Client: The target is a DUF1871 domain-containing protein from Bacillales: MEGSKMLNEKLREVINKWDPLGLGPGAYEVEVVDIIQAVHEIDDLKYLAKRIQFIYEFSFEESIPLPECQKVARRMLLLKETSPYAV

The starting nanobody is: QWQLVESGGGLVQAGGSLRLSCTASGFTISKKPMAWYRQTAGNEREWVAFINTDGDTDYAKSVKGRFTISRDNAKNTVYLQMNSLKPEDTAVYYCATRVKDEDDNNYERYWGQGTPVTVSS

Folding the sequences together gives this model.
Amino acid sequence: MEGSKMLNEKLREVINKWDPLGLGPGAYEVEVVDIIQAVHEIDDLKYLAKRIQFIYEFSFEESIPLPECQKVARRMLLLKETSPYAV
Amino acid sequence: QWQLVESGGGLVQAGGSLRLSCTASGFTISKKPMAWYRQTAGNEREWVAFINTDGDTDYAKSVKGRFTISRDNAKNTVYLQMNSLKPEDTAVYYCATRVKDEDDNNYERYWGQGTPVTVSS
């Protein structure tokens, strides 16, 4: 079983449960795709958190505080670190 | 009514360059963040480049250093300058922005129809 597919499903779960705008399940399907791409591209916590902030600003005109973006970014980077898939 | 129209795609040899254009009508791009996405058959759209209203930019890892997003407010147009093109850059390229539903706080992304780019080896 490919670790990248398992990682992406765990990332989707994290993003949907995070629900930073209180919009409920299914509200972030486009953002999930963008964030998964970002997690695969970025290893730096601060840069990933800033990218996540940009994604939500683009979609919703909401500036989610960087500390909140950092908490979710840290969790997603930990998932990537423990995956057998190295990107 | 408002519209995003991408153009400038085509066939180019690896190592070559193209400049894509995205012209907006019905709204002013200077007040909106703008993005480029691309898509290959059977895959989800991939974020490529972003420019916010302040002019700050960011790029996907696969294109950083080769692609440049910019905007010309006088022409109401966003550009993607693509240099050092590779076969893996072959895709349909889409310009994107955000649309707010006036009836509530619902936001939708709006896409143009896309402009195909083929990079041959």

Consultant: Every structure and outcome discussed here is a computed prediction, not a measurement.

Client: Numbering each chain sequentially, does the P33V+D58E variant outperform the starting nanobody?

Consultant: No, it is predicted to underperform. In the starting binder, Pro33 in CDR1 rests against target Phe58, while Asp58 in CDR2 hydrogen-bonds to target Tyr47 and forms a salt bridge with target Arg51. The variant has no reliable modelled placement, and neither mutation can be blamed alone. Both are dropped.

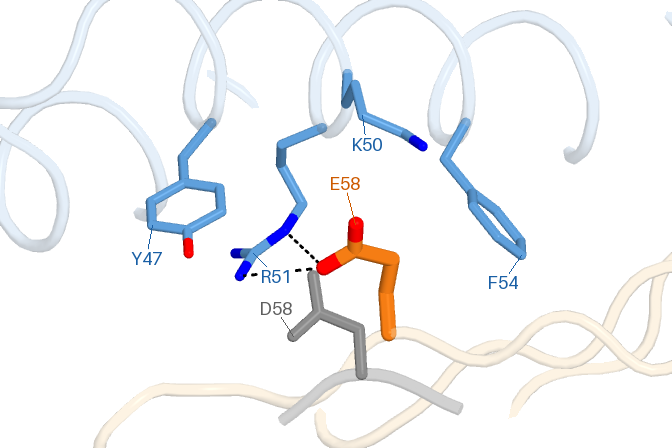
D58E beside target Tyr47, Arg51 and Phe54, with the old side chain gray, the new one orange and target residues blue. The close-ups each come from a single predicted structure, whose polar contacts are dashed; the description keeps to bonds found in a majority of the models.

Client: Is binding enhanced by P33I?

Consultant: Yes, predicted binding is enhanced. Where proline meets only target Phe58, isoleucine also reaches target Phe54 and Glu57, and binder Phe50 gains contact with target Ile55. The larger hydrophobic side chain probably covers this aromatic stretch of helix more fully. P33I is carried forward.

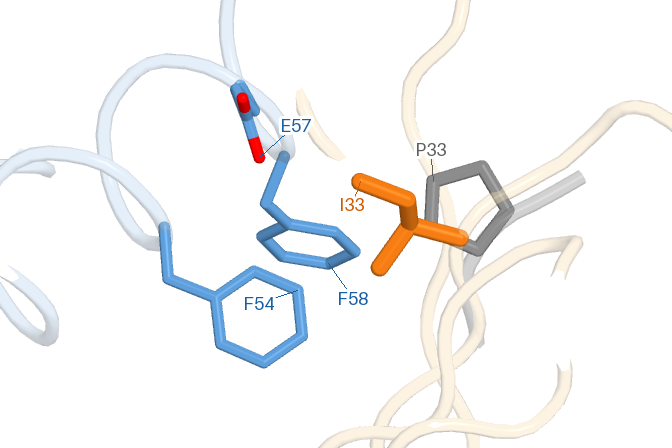
P33I with target Phe54, Glu57 and Phe58.

Client: Does Y59E leave the target bound more firmly than the best design so far does?

Consultant: No, about as firmly, by prediction. Binder Tyr59 in CDR2 makes a backbone hydrogen bond with target Arg51, whereas glutamate only grazes target Tyr47 and Arg51. Binder Lys64 picks up a hydrogen bond to target Tyr47, which may offset the loss. Tyrosine stays.

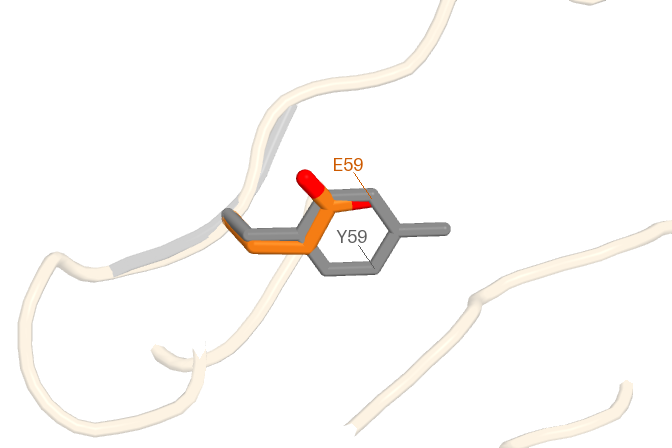
Y59E in the binder, with no target residue near enough to draw.

Client: Is D58F good or bad news for binding?

Consultant: Bad news: predicted binding suffers greatly. Phenylalanine keeps the aspartate's contact with target Phe54 but gives up the hydrogen bond to target Tyr47 and the salt bridge with target Arg51. Binder Phe50 also loses target Ile55. Hydrophobic contact apparently cannot replace those polar bonds, so aspartate stays.

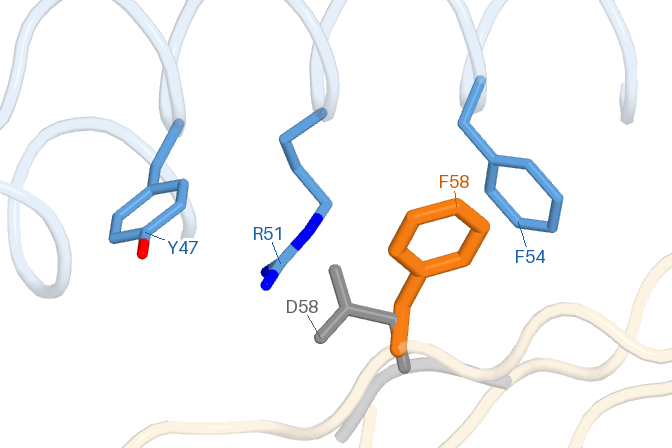
D58F with target Tyr47, Arg51 and Phe54.

Client: Is A35G+A96M an improvement over the best design so far?

Consultant: No, it is a large predicted step backward. Binder Ala35 in CDR1 lies against target Phe58, and binder Ala96 in CDR3 just brushes that residue. Glycine removes a methyl group and methionine may crowd the ring, but the variant yields no trustworthy complex, so the cause is uncertain. Both alanines stay.

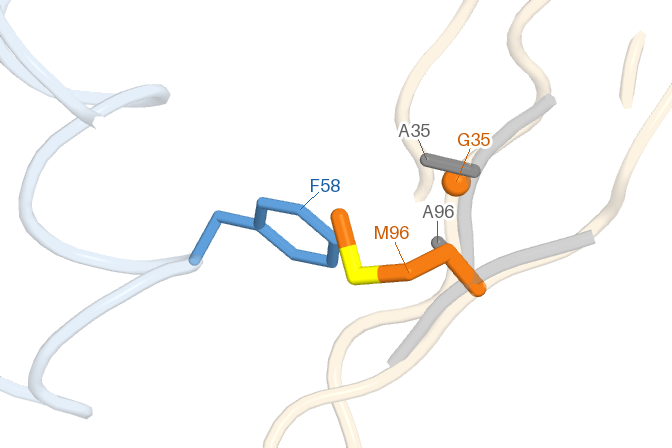
A35G+A96M with target Phe58.

Client: Is it correct to say that R98S outperforms the best design so far?

Consultant: Yes, it is predicted to outperform it. Binder Arg98 in CDR3 leans on target Ser59. Serine keeps that contact and adds a hydrogen bond to the backbone of target Phe58. Binder Tyr107 gains contact with target Glu61, although binder Phe50 loses target Ile55. A short side chain with a hydroxyl seems well suited to reaching the target's backbone here. R98S joins P33I.

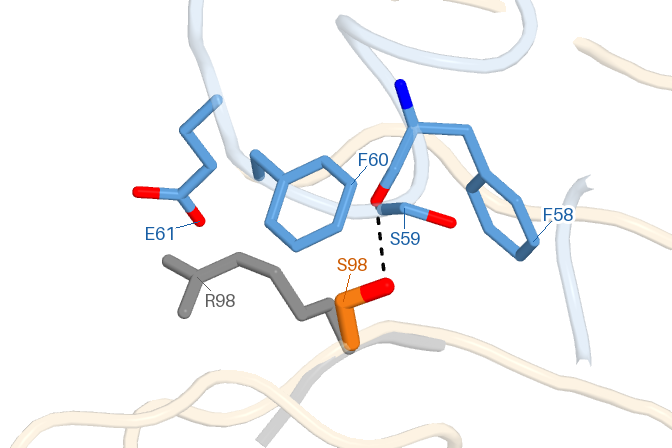
R98S with target Phe58, Ser59, Phe60 and Glu61.

Client: Does V99R+N106R enhance binding?

Consultant: Yes, modelled binding is enhanced. In CDR3, position 99 has no lasting target contact before or after, and position 106 goes from none to skimming target Leu23. Binder Lys64 regains its hydrogen bond to target Tyr47. These contacts explain little. Added positive charge might suit the target's acidic surface, but neither arginine can be credited separately. Both are kept.

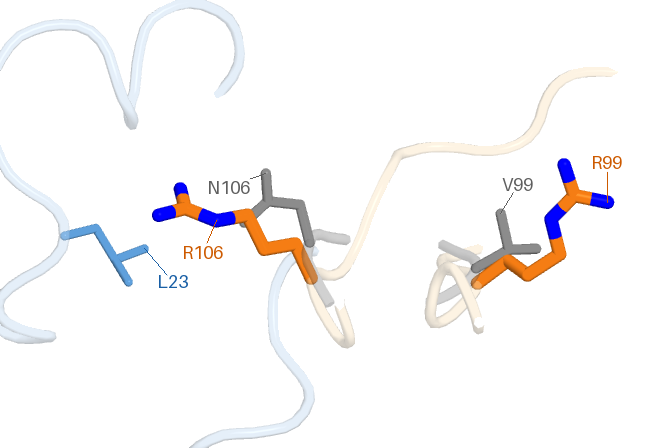
V99R+N106R with target Leu23.

Client: I'm curious whether D58Y+Y107N holds the target more firmly.

Consultant: No, far less firmly in the prediction. Tyrosine at binder position 58 touches target Phe54 but loses target Tyr47 and Arg51, and the hydrogen bonds from binder Tyr59 and Lys64 disappear too. In CDR3, Asn107 keeps contact with target Ser59 and Phe60 but trades a hydrogen bond with target Glu61 for one with target Glu31. The losses resemble those of D58F, though either mutation may contribute. Neither is kept.

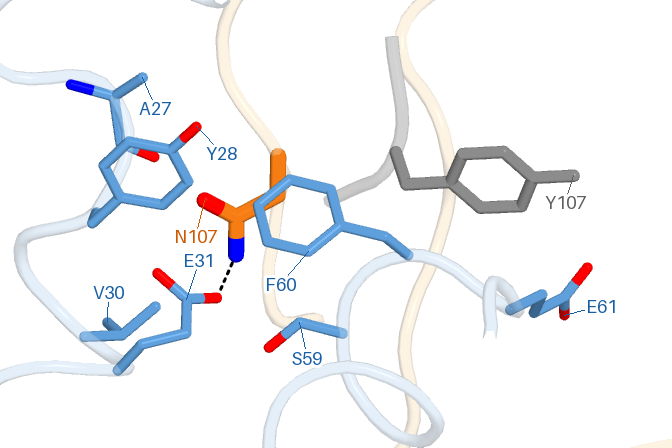
Y107N with nearby target residues, including Glu31, Ser59, Phe60 and Glu61.

Client: What's the news for binding with R109F?

Consultant: Neutral news: predicted binding is about the same. Binder Arg109 in CDR3 forms salt bridges with target Glu31 and Asp34 and a hydrogen bond to target Ser59. Phenylalanine loses these but still lies against target Val30 and Phe58. Binder Arg45 gains a hydrogen bond to the backbone of target Val30 and contact with target Val33, which may compensate. Arginine stays.

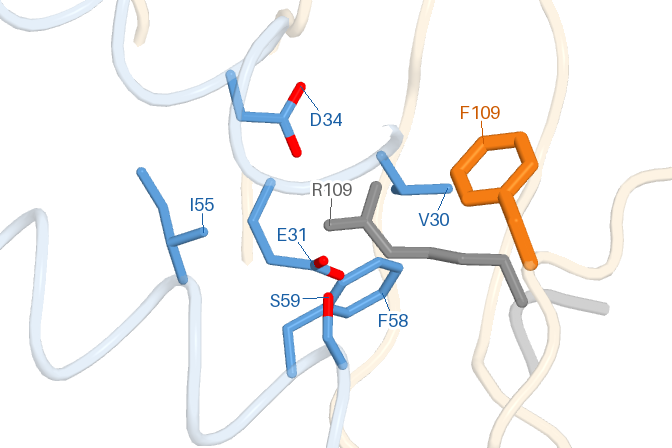
R109F with target Val30, Glu31, Asp34, Ile55, Phe58 and Ser59.

Client: Is A35L an improvement?

Consultant: No, predicted binding takes a big step backward. Leucine contacts target Phe58 as alanine does, but binder Tyr37, in the framework, loses its contact with that residue. The extra bulk probably disturbs a close fit around the ring. Alanine stays.

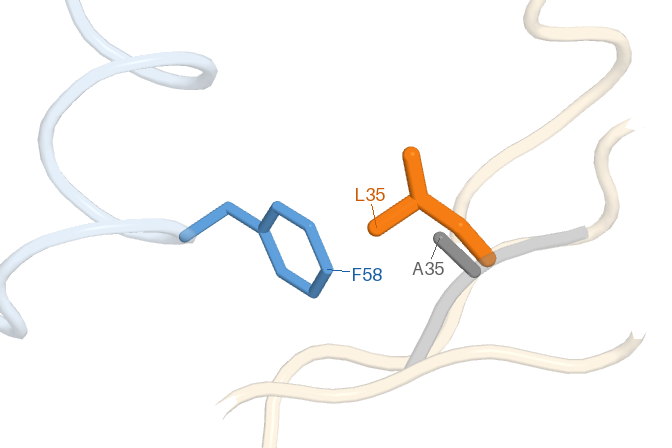
A35L with target Phe58.

Client: Does A96W+R109F outperform the best design so far?

Consultant: No, it is predicted to underperform badly. No dependable complex emerges, so the fate of binder Arg109's packing is unknown. Because R109F alone is neutral, suspicion falls on the tryptophan, alone or in combination. Binder Ala96 sits at the edge of target Phe58, where a large ring may not fit. Both mutations are dropped.

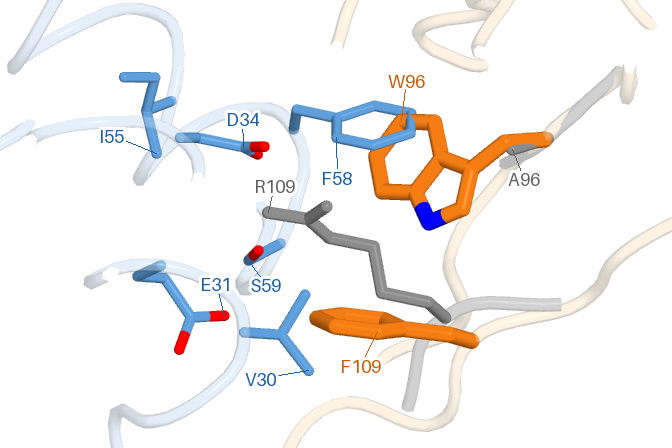
A96W+R109F laid onto the earlier design's pose, with target residues including Val30, Glu31, Asp34 and Phe58.

Client: Is binding enhanced by Y59D?

Consultant: No, predicted binding is essentially unaltered. Like glutamate, aspartate loses the backbone hydrogen bond with target Arg51 and only brushes it and target Tyr47. Together, the two variants suggest that this binder position contributes little. Tyrosine stays.

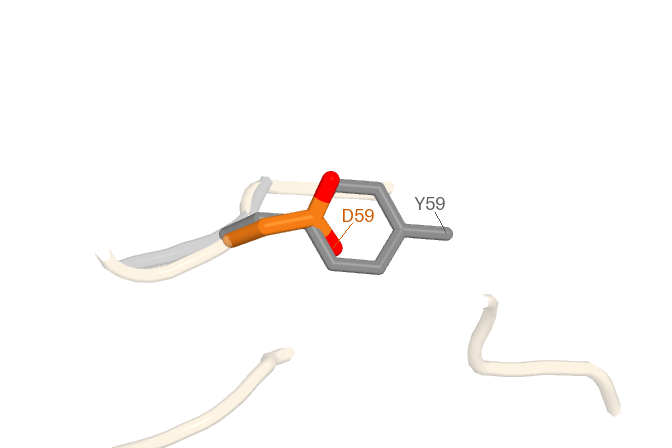
Y59D in the binder, with no target residue near enough to draw.

Client: Does D56G+D58E leave the target bound more firmly?

Consultant: No, less firmly, as modelled. Glycine removes the faint contact between binder Asp56 in CDR2 and target Phe54. Binder Glu58 keeps the salt bridge with target Arg51 but loses target Tyr47 and Phe54, and binder Lys64 loses its hydrogen bond too. Aspartate's shorter reach may therefore matter alongside its charge, although the glycine could share the blame. Neither is kept.

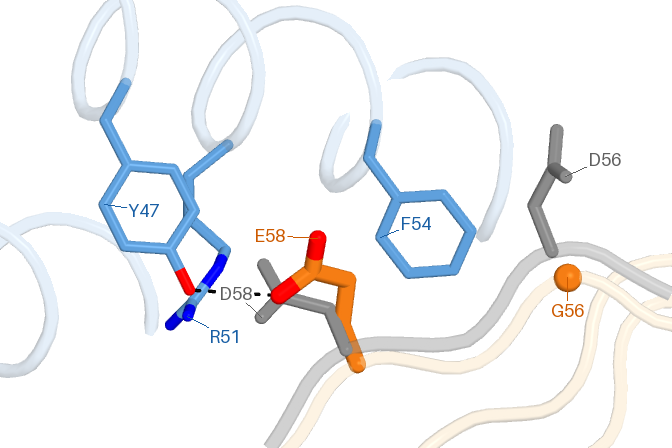
D56G+D58E with target Tyr47, Arg51 and Phe54.

Client: Is S98G good or bad news?

Consultant: Bad news: predicted binding suffers. Glycine loses serine's hydrogen bond to the backbone of target Phe58 and its contact with target Ser59, while binder Tyr107 lets go of target Glu61. Smallness alone seems insufficient, which points to a role for the hydroxyl. Serine stays.

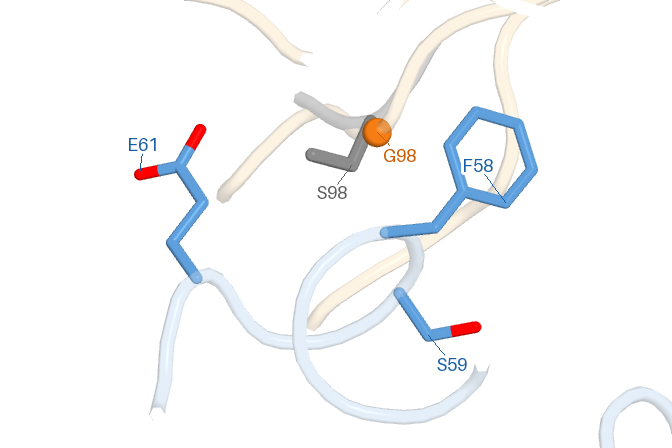
S98G with target Phe58, Ser59 and Glu61.

Client: Does M34I improve on the best design so far?

Consultant: No, it is predicted to be on par. Binder Met34 in CDR1 hardly reaches target Phe58, and isoleucine makes no lasting contact. This position usually points into a nanobody's core, which may explain the tolerance for a hydrophobic swap. Methionine stays.

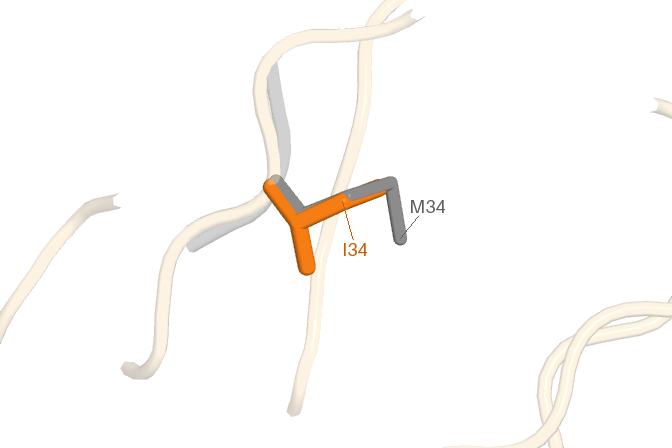
M34I in the binder, with no target residue near enough to draw.

Client: Is it correct to say that D56N outperforms the best design so far?

Consultant: No, computed performance is on par. Aspartate and asparagine both merely graze target Phe54, so the negative charge at this binder position appears dispensable. The mutation is not kept.

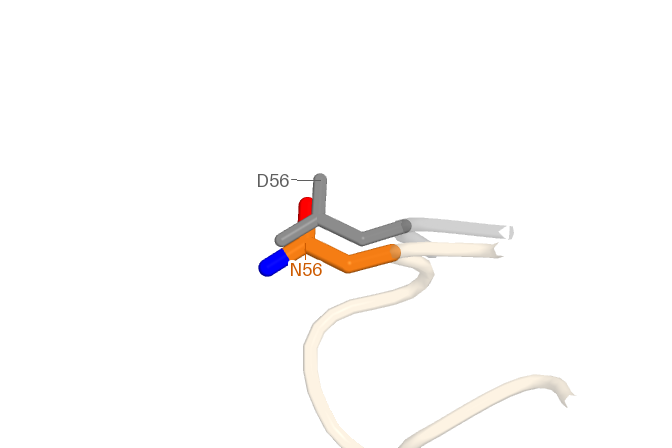
D56N with target Phe54.

Client: Is binding enhanced by S98R?

Consultant: No, predicted binding is sharply diminished. The restored arginine touches target Phe58, Ser59, Phe60 and Glu61 and forms a salt bridge with the last. However, serine's hydrogen bond to the target backbone is gone, and binder Lys32 loses its own salt bridge with target Glu61. Arginine may simply displace that lysine, so broader contact need not mean a better fit. Serine stays.

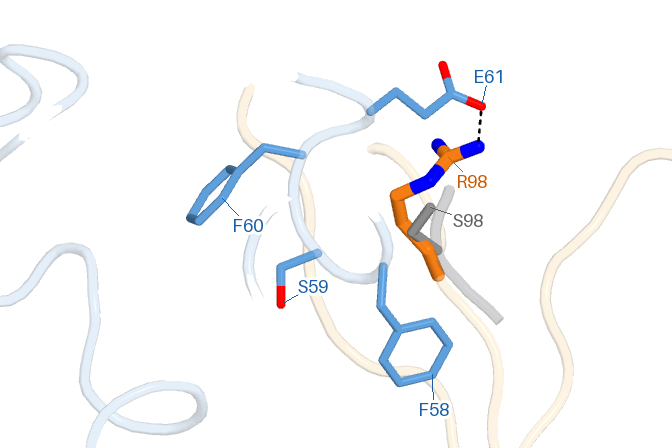
S98R with target Phe58, Ser59, Phe60 and Glu61.

Client: Which design is best overall?

Consultant: The one carrying P33I+R98S+V99R+N106R, predicted to bind far better than the start: QWQLVESGGGLVQAGGSLRLSCTASGFTISKKIMAWYRQTAGNEREWVAFINTDGDTDYAKSVKGRFTISRDNAKNTVYLQMNSLKPEDTAVYYCATSRKDEDDNRYERYWGQGTPVTVSS

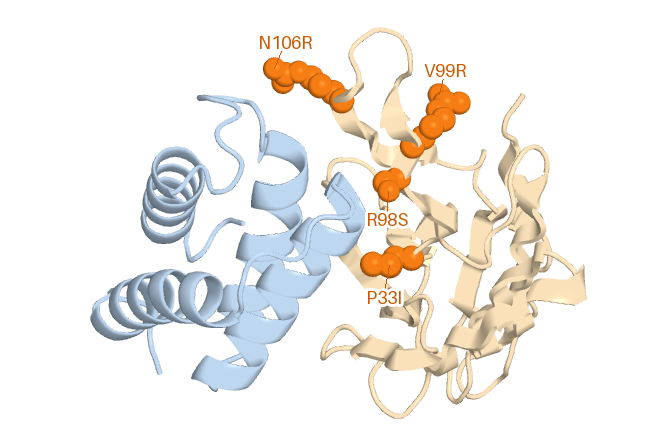
The final complex, with the target pale blue, the binder pale orange and side chains that differ from the start as orange spheres.

Client: What does this target want from a binder?

Consultant: The predictions favor a close hydrophobic fit around target Phe54 and Phe58, supplied by binder Ile33, Ala35, Tyr37 and Phe50. Beside that patch, they favor short polar side chains: aspartate at binder position 58 for target Tyr47 and Arg51, and serine at 98 for the backbone of target Phe58.

Binder Lys32, Tyr107 and Arg109 engage acidic target residues, though phenylalanine is tolerated at 109. The arginines at binder positions 99 and 106 are favored as a pair, for unclear reasons, while the single mutations at 34, 56 and 59 change little.

The predictions argue against aromatic residues at binder position 58, glycine or arginine at 98, and added bulk at 35 and probably 96.